# Mutating a nanobody against a four-helix bundle

A tyrosine on one of the target's helices stood out at this site, among aliphatic side chains, several arginines and a stretch near the N-terminus. The target was a four-helix bundle protein from candidate phyla bacteria, and the binder was a nanobody.

Target sequence: MAQIVTYRDLVVWQRSVEMVVAIYSLTELFPTAERYGLTAQMRRAAVSVPSNIAEGRRRGSRKEYRQFMLIAYGSGAELETQIEIAKRLSFGDSEHFDKAESLLSEVMRMLNKVLSILRS

Starting nanobody: QVQLVESGGGVVQPGRSLRLSCAASGFFLFLHPTGWYRQAPGKQRELVARIPALEDTTNYADSVKGRFTISRDNSKNTMYLQMNSLKPEDTAVYYCAATIIGPSGGSYNYWGQGTQVTVSS

This is the structural model for those sequences.
């Protein structure tokens, strides 16, 4: 029986899920007033990253795969901006920011490489 | 579904060359560490050459360094092993493999069926 290789076997997906967990830990420190504001927005952007990686893996064509990786990359950039905003508003602490940023940076580097390879 | 198919093996004289191919389907090779392994009769399977995920850095076993070259054509989803200056001790079944790193951090190789290379006078 042939073994199935799925999106769960992609390092970029695995790291992006870890990044999401770090964002949830970070945003737990945010003011309750932000529950439906920046907290919700950051969690949505973070979850979008692994979700689009998974969606792209299930699609059949190279072009579709690239399109979903572009969406994931864009969501990562959105999250990078939201983290900067949270820092300037003094939401959270340096430990949680450093963890989230380290994981997000790693994911963004991998997505950039994937997109570069898929371009041609 | 997921397949790795080796080709290009054969019987050749010492000093000659062969090029092995590994065509992948069902997944993209560049997303995984990949490589060539070989197994001679009565011996354990050993790494010959490998190329990491997403990068172009290559590594070789000491016994083949300078003679063998691994490469990957991402547009064809195919990995190659150029084997020059072949010696009788290179005789083995050659396997291509992709390394799968699971969610818990453990890893395993997904293997092709193998292709025989025989170097004899």
């Amino acid at each position: 029986m042939a073994q199935i290789v799925t999106y769960r076997d992609l390092v970029v997906w695995q790291r992006s899920v870890e990044m999401v967990v770090a964002i949830y830990s970070l945003t737990e420190l945010f003011p309750t007033a932000e529950r439906y504001g920046l907290t919700a927005q950051m969690r949505r952007a973070a979850v979008s990253v692994p979700s689009n990686i998974a969606e792209g893996r299930r699609r059949g064509s190279r072009k579709e795969y690239r399109q979903f990786m572009l969406i994931a990359y864009g969501s990562g950039a959105e999250l990078e901006t939201q983290i900067e905003i949270a820092k300037r508003l003094s939401f959270g602490d340096s430990e949680h920011f450093d963890k989230a940023e380290s994981l997000l940076s790693e994911v963004m580097r991998m997505l950039n490489k994937v997109l570069s390879i898929l371009r041609s | 579904q997921v397949q790795l198919v080796e080709s290009g093996g054969g019987v050749v004289q010492p000093g000659r060359s062969l090029r092995l191919s590994c065509a992948a389907s069902g997944f993209f090779l560049f997303l995984h560490p990949t490589g060539w392994y070989r197994q001679a009769p009565g011996k354990q399977r050993e790494l010959v050459a490998r190329i990491p995920a997403l990068e172009d850095t290559t590594n070789y076993a000491d016994s083949v360094k300078g003679r063998f070259t691994i490469s990957r054509d991402n547009s064809k989803n195919t990995m190659y092993l150029q084997m020059n200056s072949l010696k009788p001790e290179d005789t083995a079944v050659y396997y291509c493999a992709a390394t799968i790193i699971g969610p818990s951090g453990g890893s395993y190789n997904y293997w092709g069926q193998g292709t025989q290379v025989t170097v004899s006078s």

No measurements lay behind the structures or binding outcomes; all were computed predictions. Numbering is sequential along each chain and follows no antibody scheme.

In the starting model, the nanobody's CDR1 lay against target Y65 and nearby hydrophobic residues, CDR2 reached target M110, and CDR3 met the N-terminal stretch. Each mutant was compared with the parent sequence, meaning the best design at that point, and only improvements were carried forward.

## L54->I

L54, in CDR2, rested on target M110. Against the target, L54->I made for a worse predicted binder. The mutant could not be placed reliably, but branching closer to the backbone may have spoiled the fit.

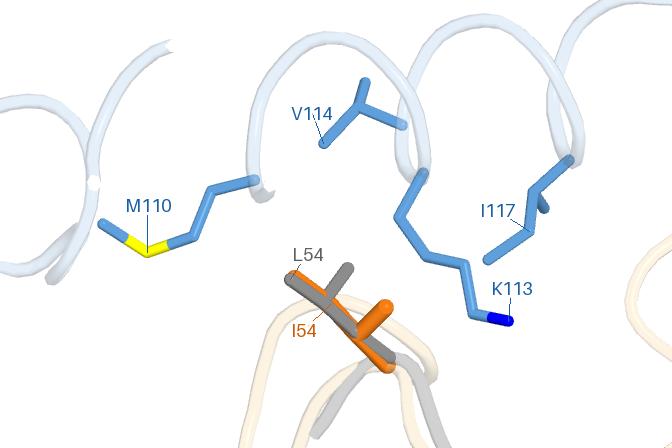
L54->I laid onto the parent's pose, with the old side chain gray, the new one orange, and target M110, K113, V114 and I117 blue. These views use one predicted model apiece and draw its polar contacts as dashes; the description keeps to bonds found in a majority of the models.

## H32->F

H32, in CDR1, only grazed target V5, D9 and L10. The predicted consequence of H32->F was roughly preserved binding. Its geometry was uncertain, leaving no explanation in the contacts, and histidine stayed.

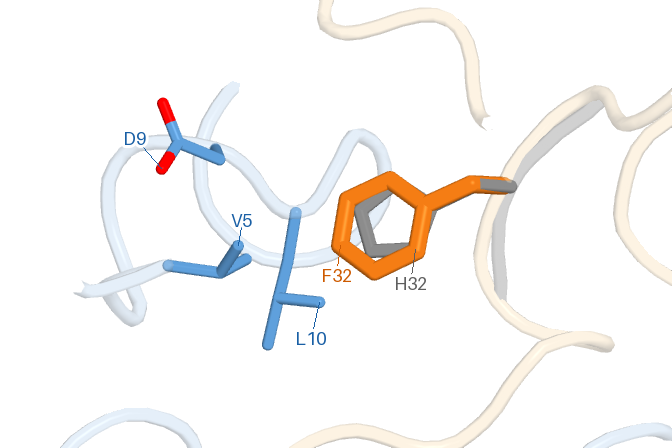
H32->F beside target V5, D9 and L10.

## L54->F

This mutation put an aromatic ring in place of the leucine against target M110. Under L54->F, the modelled affinity moved downward. No dependable pose emerged; perhaps the ring was too bulky for that helical surface.

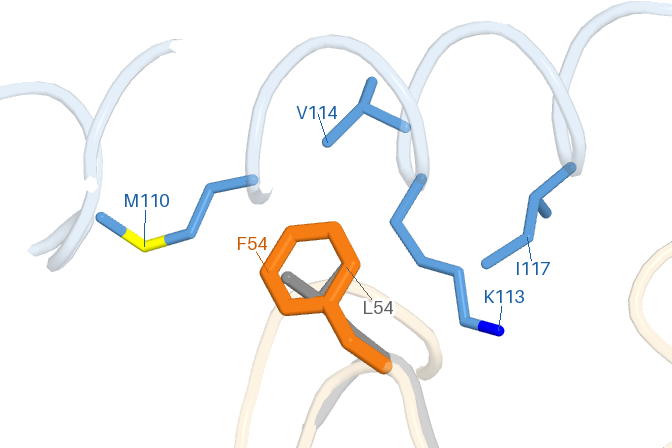
L54->F laid onto the parent's pose, near target M110, K113, V114 and I117.

## F27->W

F27, in CDR1, made glancing contact with target V5 and R57. F27->W made for an essentially unchanged binder in the prediction and was not kept. The indole leaned on target R57, suggesting room for a larger aromatic but little reward for it.

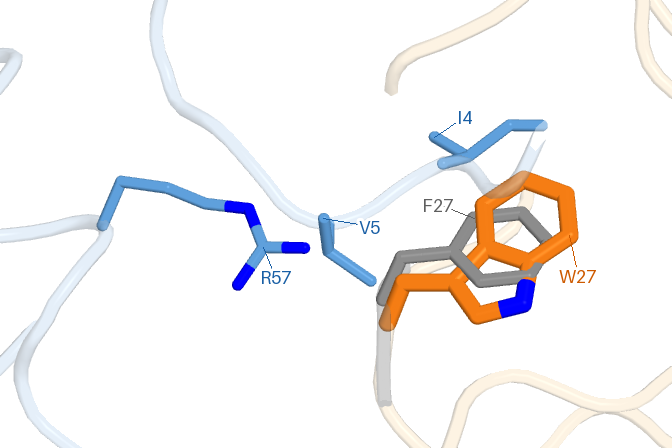
F27->W beside target I4, V5 and R57.

## I100->N

I100, in CDR3, sat against target V5 and D9. The computed consequence of I100->N was weakened binding. The new contacts were unresolved, although a small polar amide would plausibly cover the target's valine less well.

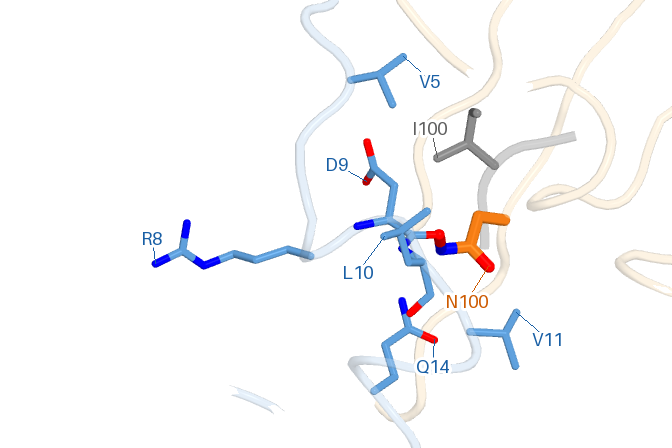
I100->N among target V5, R8, D9, L10, V11 and Q14.

## F30->R

F30, in CDR1, covered target V114, I117 and L118. Under F30->R, the expected affinity fell. The model settled on no clear arrangement, but a charged group seemed a poor partner for this aliphatic patch.

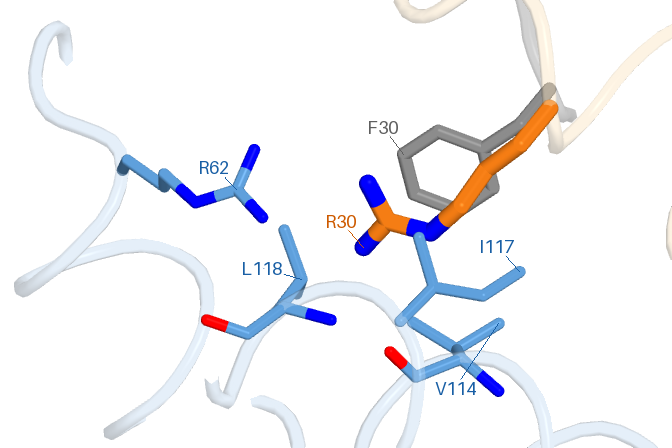
F30->R laid onto the parent's pose, near target R62, V114, I117 and L118.

## G102->L

G102, in CDR3, just brushed target D9 and Q14. G102->L made for a poorer binder in the calculation. With no trustworthy pose to inspect, crowding of these polar residues by leucine remained only a guess.

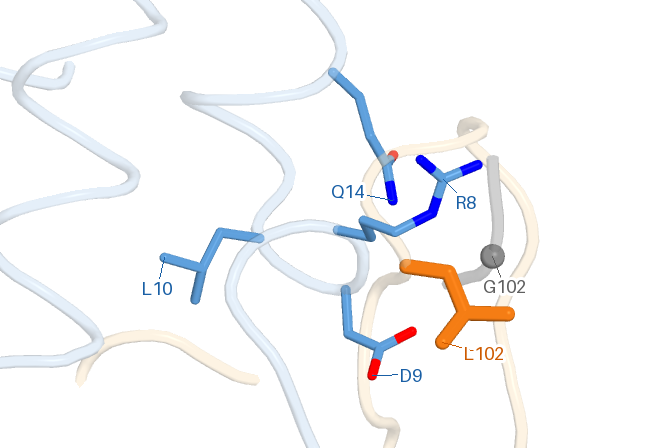
G102->L laid onto the parent's pose, near target R8, D9, L10 and Q14.

## F27->Q

Here an amide replaced the CDR1 ring that skimmed target V5 and R57. The predicted result of F27->Q was weaker binding, with the mutant's placement uncertain. Since tryptophan had been tolerated, a large hydrophobic group probably mattered more than those light contacts implied, perhaps by supporting the loop.

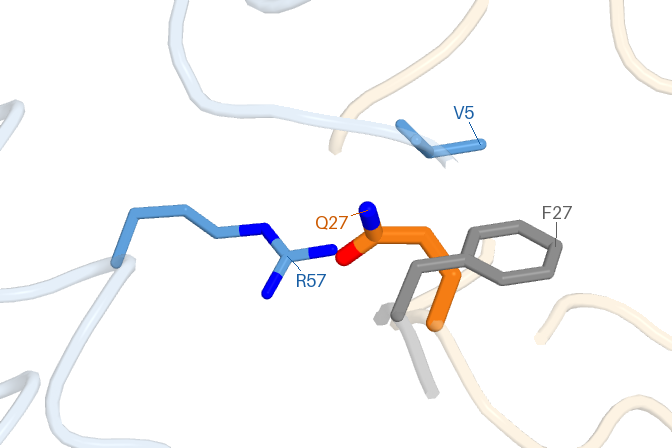
F27->Q beside target V5 and R57.

## F30->L

This mutation offered target V114, I117 and L118 a smaller hydrophobic partner than the ring that covered them. Under F30->L, the computed affinity declined. There was no reliable structure, but hydrophobicity alone seemed insufficient without phenylalanine's reach or flat face.

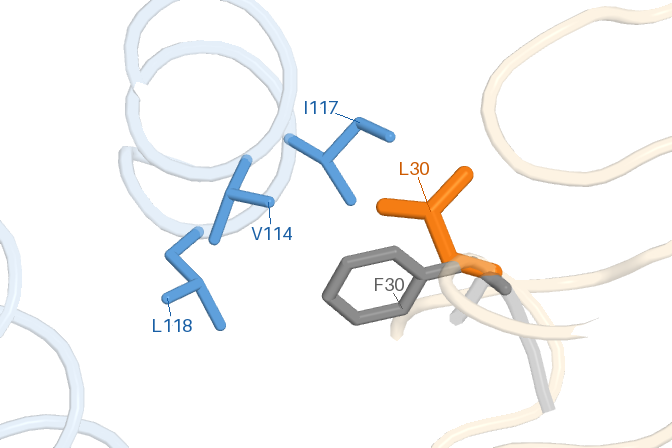
F30->L laid onto the parent's pose, near target V114, I117 and L118.

## G102->P

Proline replaced the CDR3 glycine at the fringe of target D9 and Q14. G102->P made for a better predicted binder and entered the parent sequence.

The proline itself still scarcely met those residues. Elsewhere, nanobody N74 gained a backbone hydrogen bond to target R62, and nanobody Y110 settled against target I4. Proline restricts the backbone as leucine cannot, so the benefit may have come from holding CDR3 in a suitable shape.

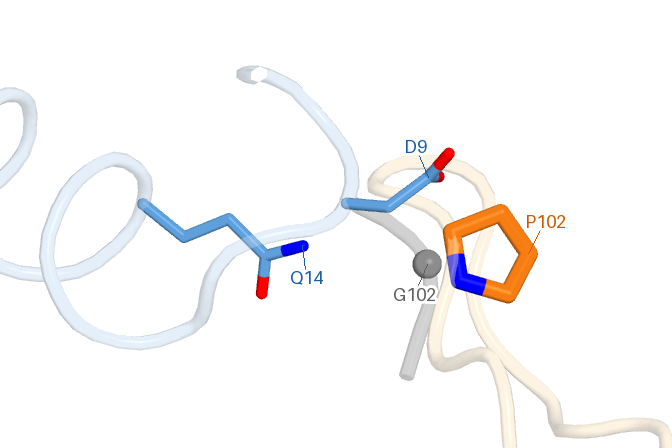
G102->P beside target D9 and Q14.

## L54->I with P102 present

In the new parent sequence, L54 contacted target K113 and V114 as well as M110. The modelled consequence of L54->I was again weakened binding, with no well-defined pose. The repeat suggested a local preference for leucine's shape.

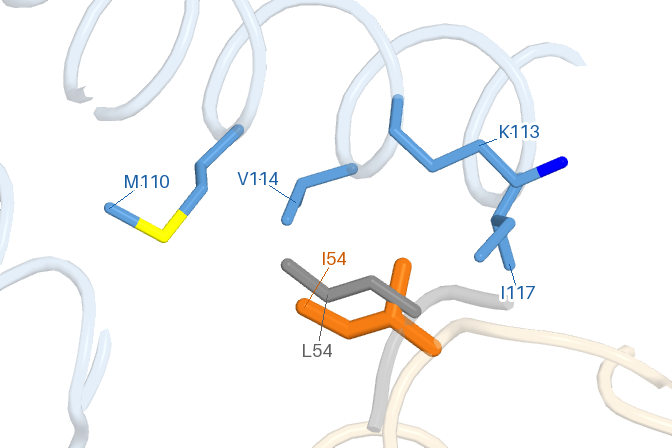
L54->I beside target M110, K113, V114 and I117.

## L31->D

L31, in CDR1, lay against target L10 and Y65. Under L31->D, the predicted affinity moved sharply upward, and the mutation was carried forward.

Aspartate kept both contacts and added a hydrogen bond to target Y65. Nanobody F30 now also reached that tyrosine, while nanobody P103 met target Q14. A carboxylate is a good acceptor for a tyrosine hydroxyl, so aspartate probably supplied a directional anchor where leucine had offered only packing.

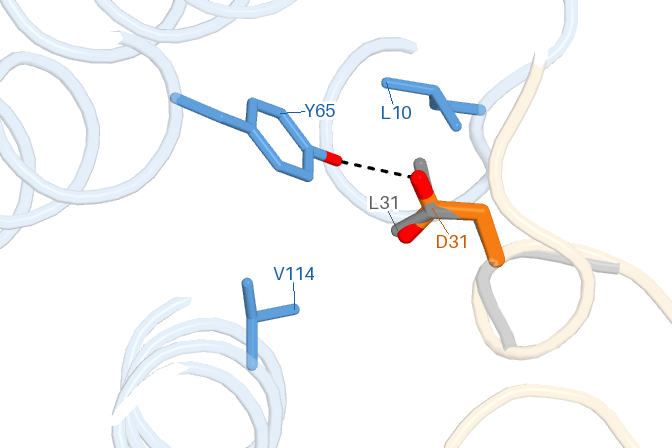
L31->D beside target L10, Y65 and V114.

## F27->D

By now the ring of F27 rested on target V5. F27->D made for a far worse binder in the model.

Both D27 and D31 of the nanobody formed salt bridges with target R57, and nanobody Y110 gained contact with target V5 and a hydrogen bond to the backbone of target Q3. However, the backbone hydrogen bond from nanobody G26 to target R57 disappeared. Charge pairing apparently could not repay the loss of the ring and that bond, consistent with the earlier decline under glutamine.

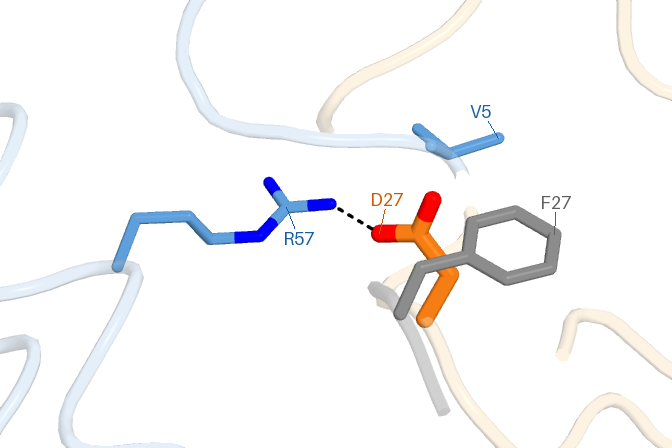
F27->D beside target V5 and R57.

## I101->T

I101, in CDR3, hydrogen-bonded through its backbone to target Q14. The computed consequence of I101->T was strengthened binding, and threonine joined the parent sequence. The same backbone bond persisted, so the contacts did not explain the gain. Possibly threonine kept the β-branched shape while suiting solvent better.

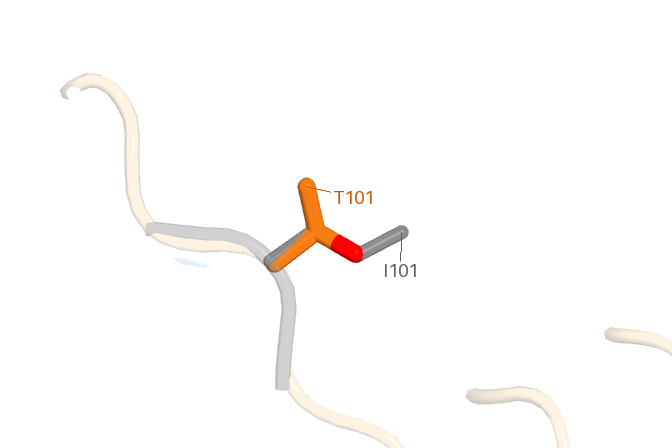
I101->T, with no target residue close enough to be drawn.

## F28->G

F28, in CDR1, pressed against target R62 and Y65. Under F28->G, the expected affinity dropped steeply, and the complex could not be modelled with confidence. Glycine removed the whole side chain and probably loosened the loop as well.

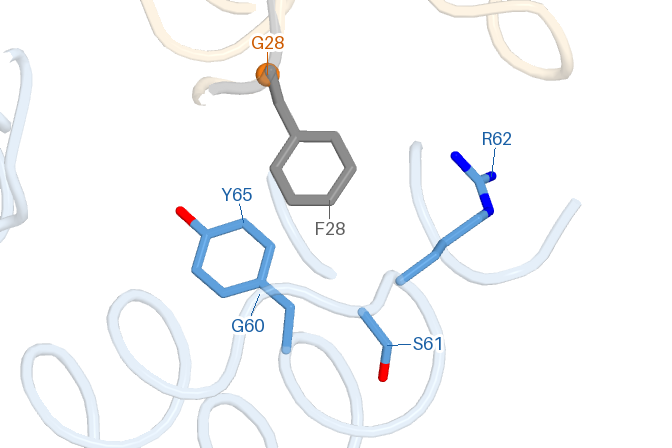
F28->G laid onto the parent's pose, near target G60, S61, R62 and Y65.

## L54->Y

L54 still spanned target M110, K113 and V114. L54->Y made for a much worse predicted binder. Tyrosine retained target K113 and V114 but lost M110. Taken with isoleucine and phenylalanine, this suggested a surface sensitive to both size and branching.

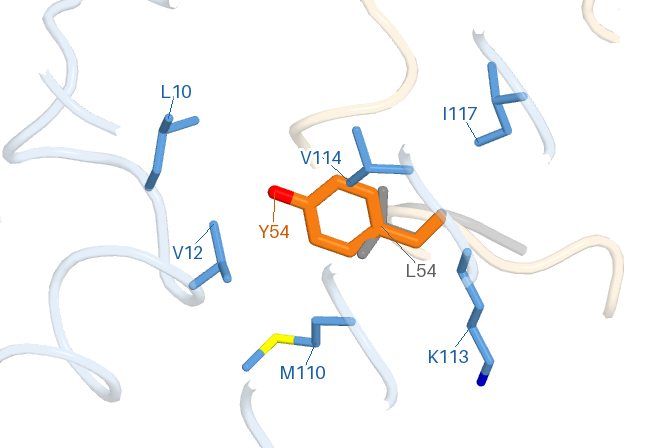
L54->Y among target L10, V12, M110, K113, V114 and I117.

## I100->K

I100 remained seated on target V5 and D9. The modelled consequence of I100->K was greatly weakened binding.

Lysine kept both contacts and hydrogen-bonded to the backbone of target I4, but made no salt bridge with target D9. Target R57 paired with nanobody D31 and lost its bond to nanobody G26, as it had under F27->D. That rearrangement may have contributed, although the asparagine result pointed to a simpler cost: a polar group where a hydrophobic one fitted.

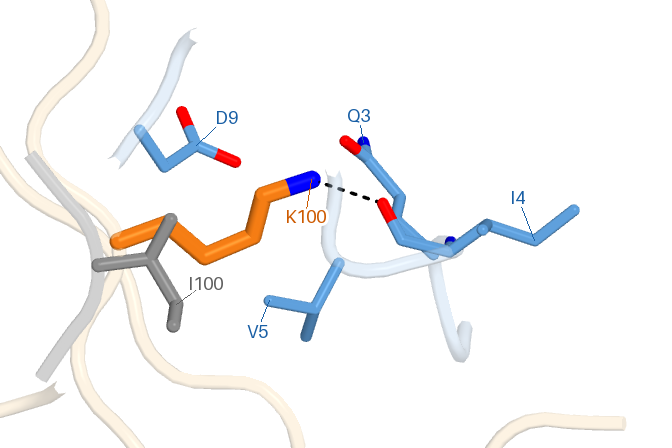
I100->K beside target Q3, I4, V5 and D9.

## F30->L with D31, T101 and P102 present

F30 now bridged target Y65 and the patch of V114, I117 and L118. Under F30->L, the predicted affinity moved far downward. Leucine held the aliphatic patch but no longer reached the tyrosine, suggesting that part of the ring's value lay in spanning both.

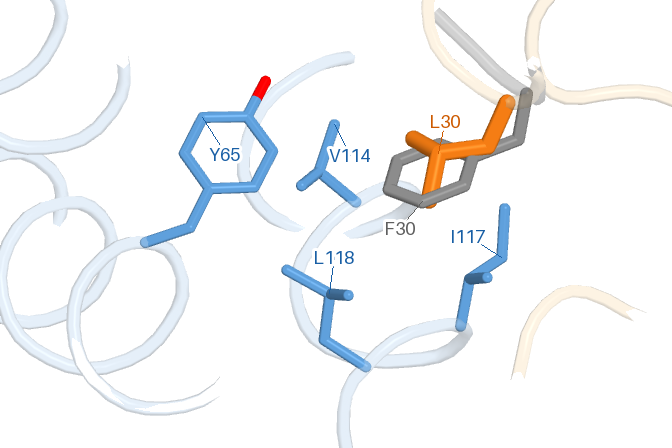
F30->L beside target Y65, V114, I117 and L118.

## L31->D, I101->T and G102->P together

The best design carried these three mutations. It was predicted to bind far better than the starting nanobody, and its interface was modelled with confidence.

Final nanobody: QVQLVESGGGVVQPGRSLRLSCAASGFFLFDHPTGWYRQAPGKQRELVARIPALEDTTNYADSVKGRFTISRDNSKNTMYLQMNSLKPEDTAVYYCAATITPPSGGSYNYWGQGTQVTVSS

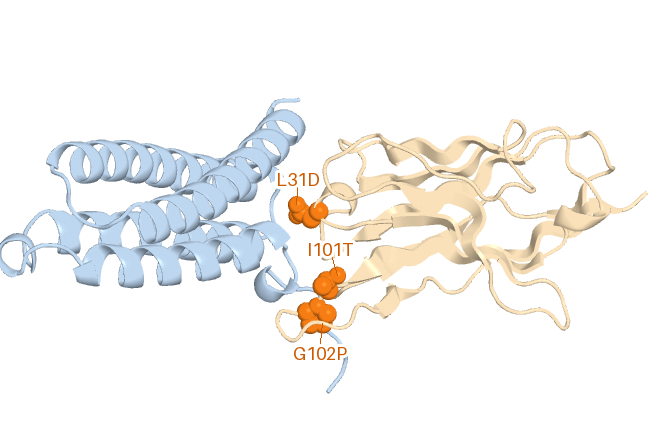
The final complex, with the target pale blue, the nanobody pale orange, and the side chains from L31->D, I101->T and G102->P as orange spheres.

The predictions favored a binder whose CDR1 gathered around target Y65, with phenylalanine at 28, another at 30 reaching across to the aliphatic patch, and a hydrogen-bonding aspartate at 31. They also preferred an aromatic at binder position 27, leucine at 54 against target M110, and isoleucine at 100 against target V5. Threonine at 101 and proline at 102 helped without new contacts of their own. Nanobody E55 formed a salt bridge with target K113, though no mutant tested its worth.

The changes to avoid, by these predictions, were shrinking the rings at 28 or 30, putting arginine at 30, rebranching or enlarging 54, and placing leucine at 102. Polar or charged side chains at 27 and 100 were also disfavored, even when they added salt bridges or hydrogen bonds, and the worst of them gave up the backbone bond between nanobody G26 and target R57.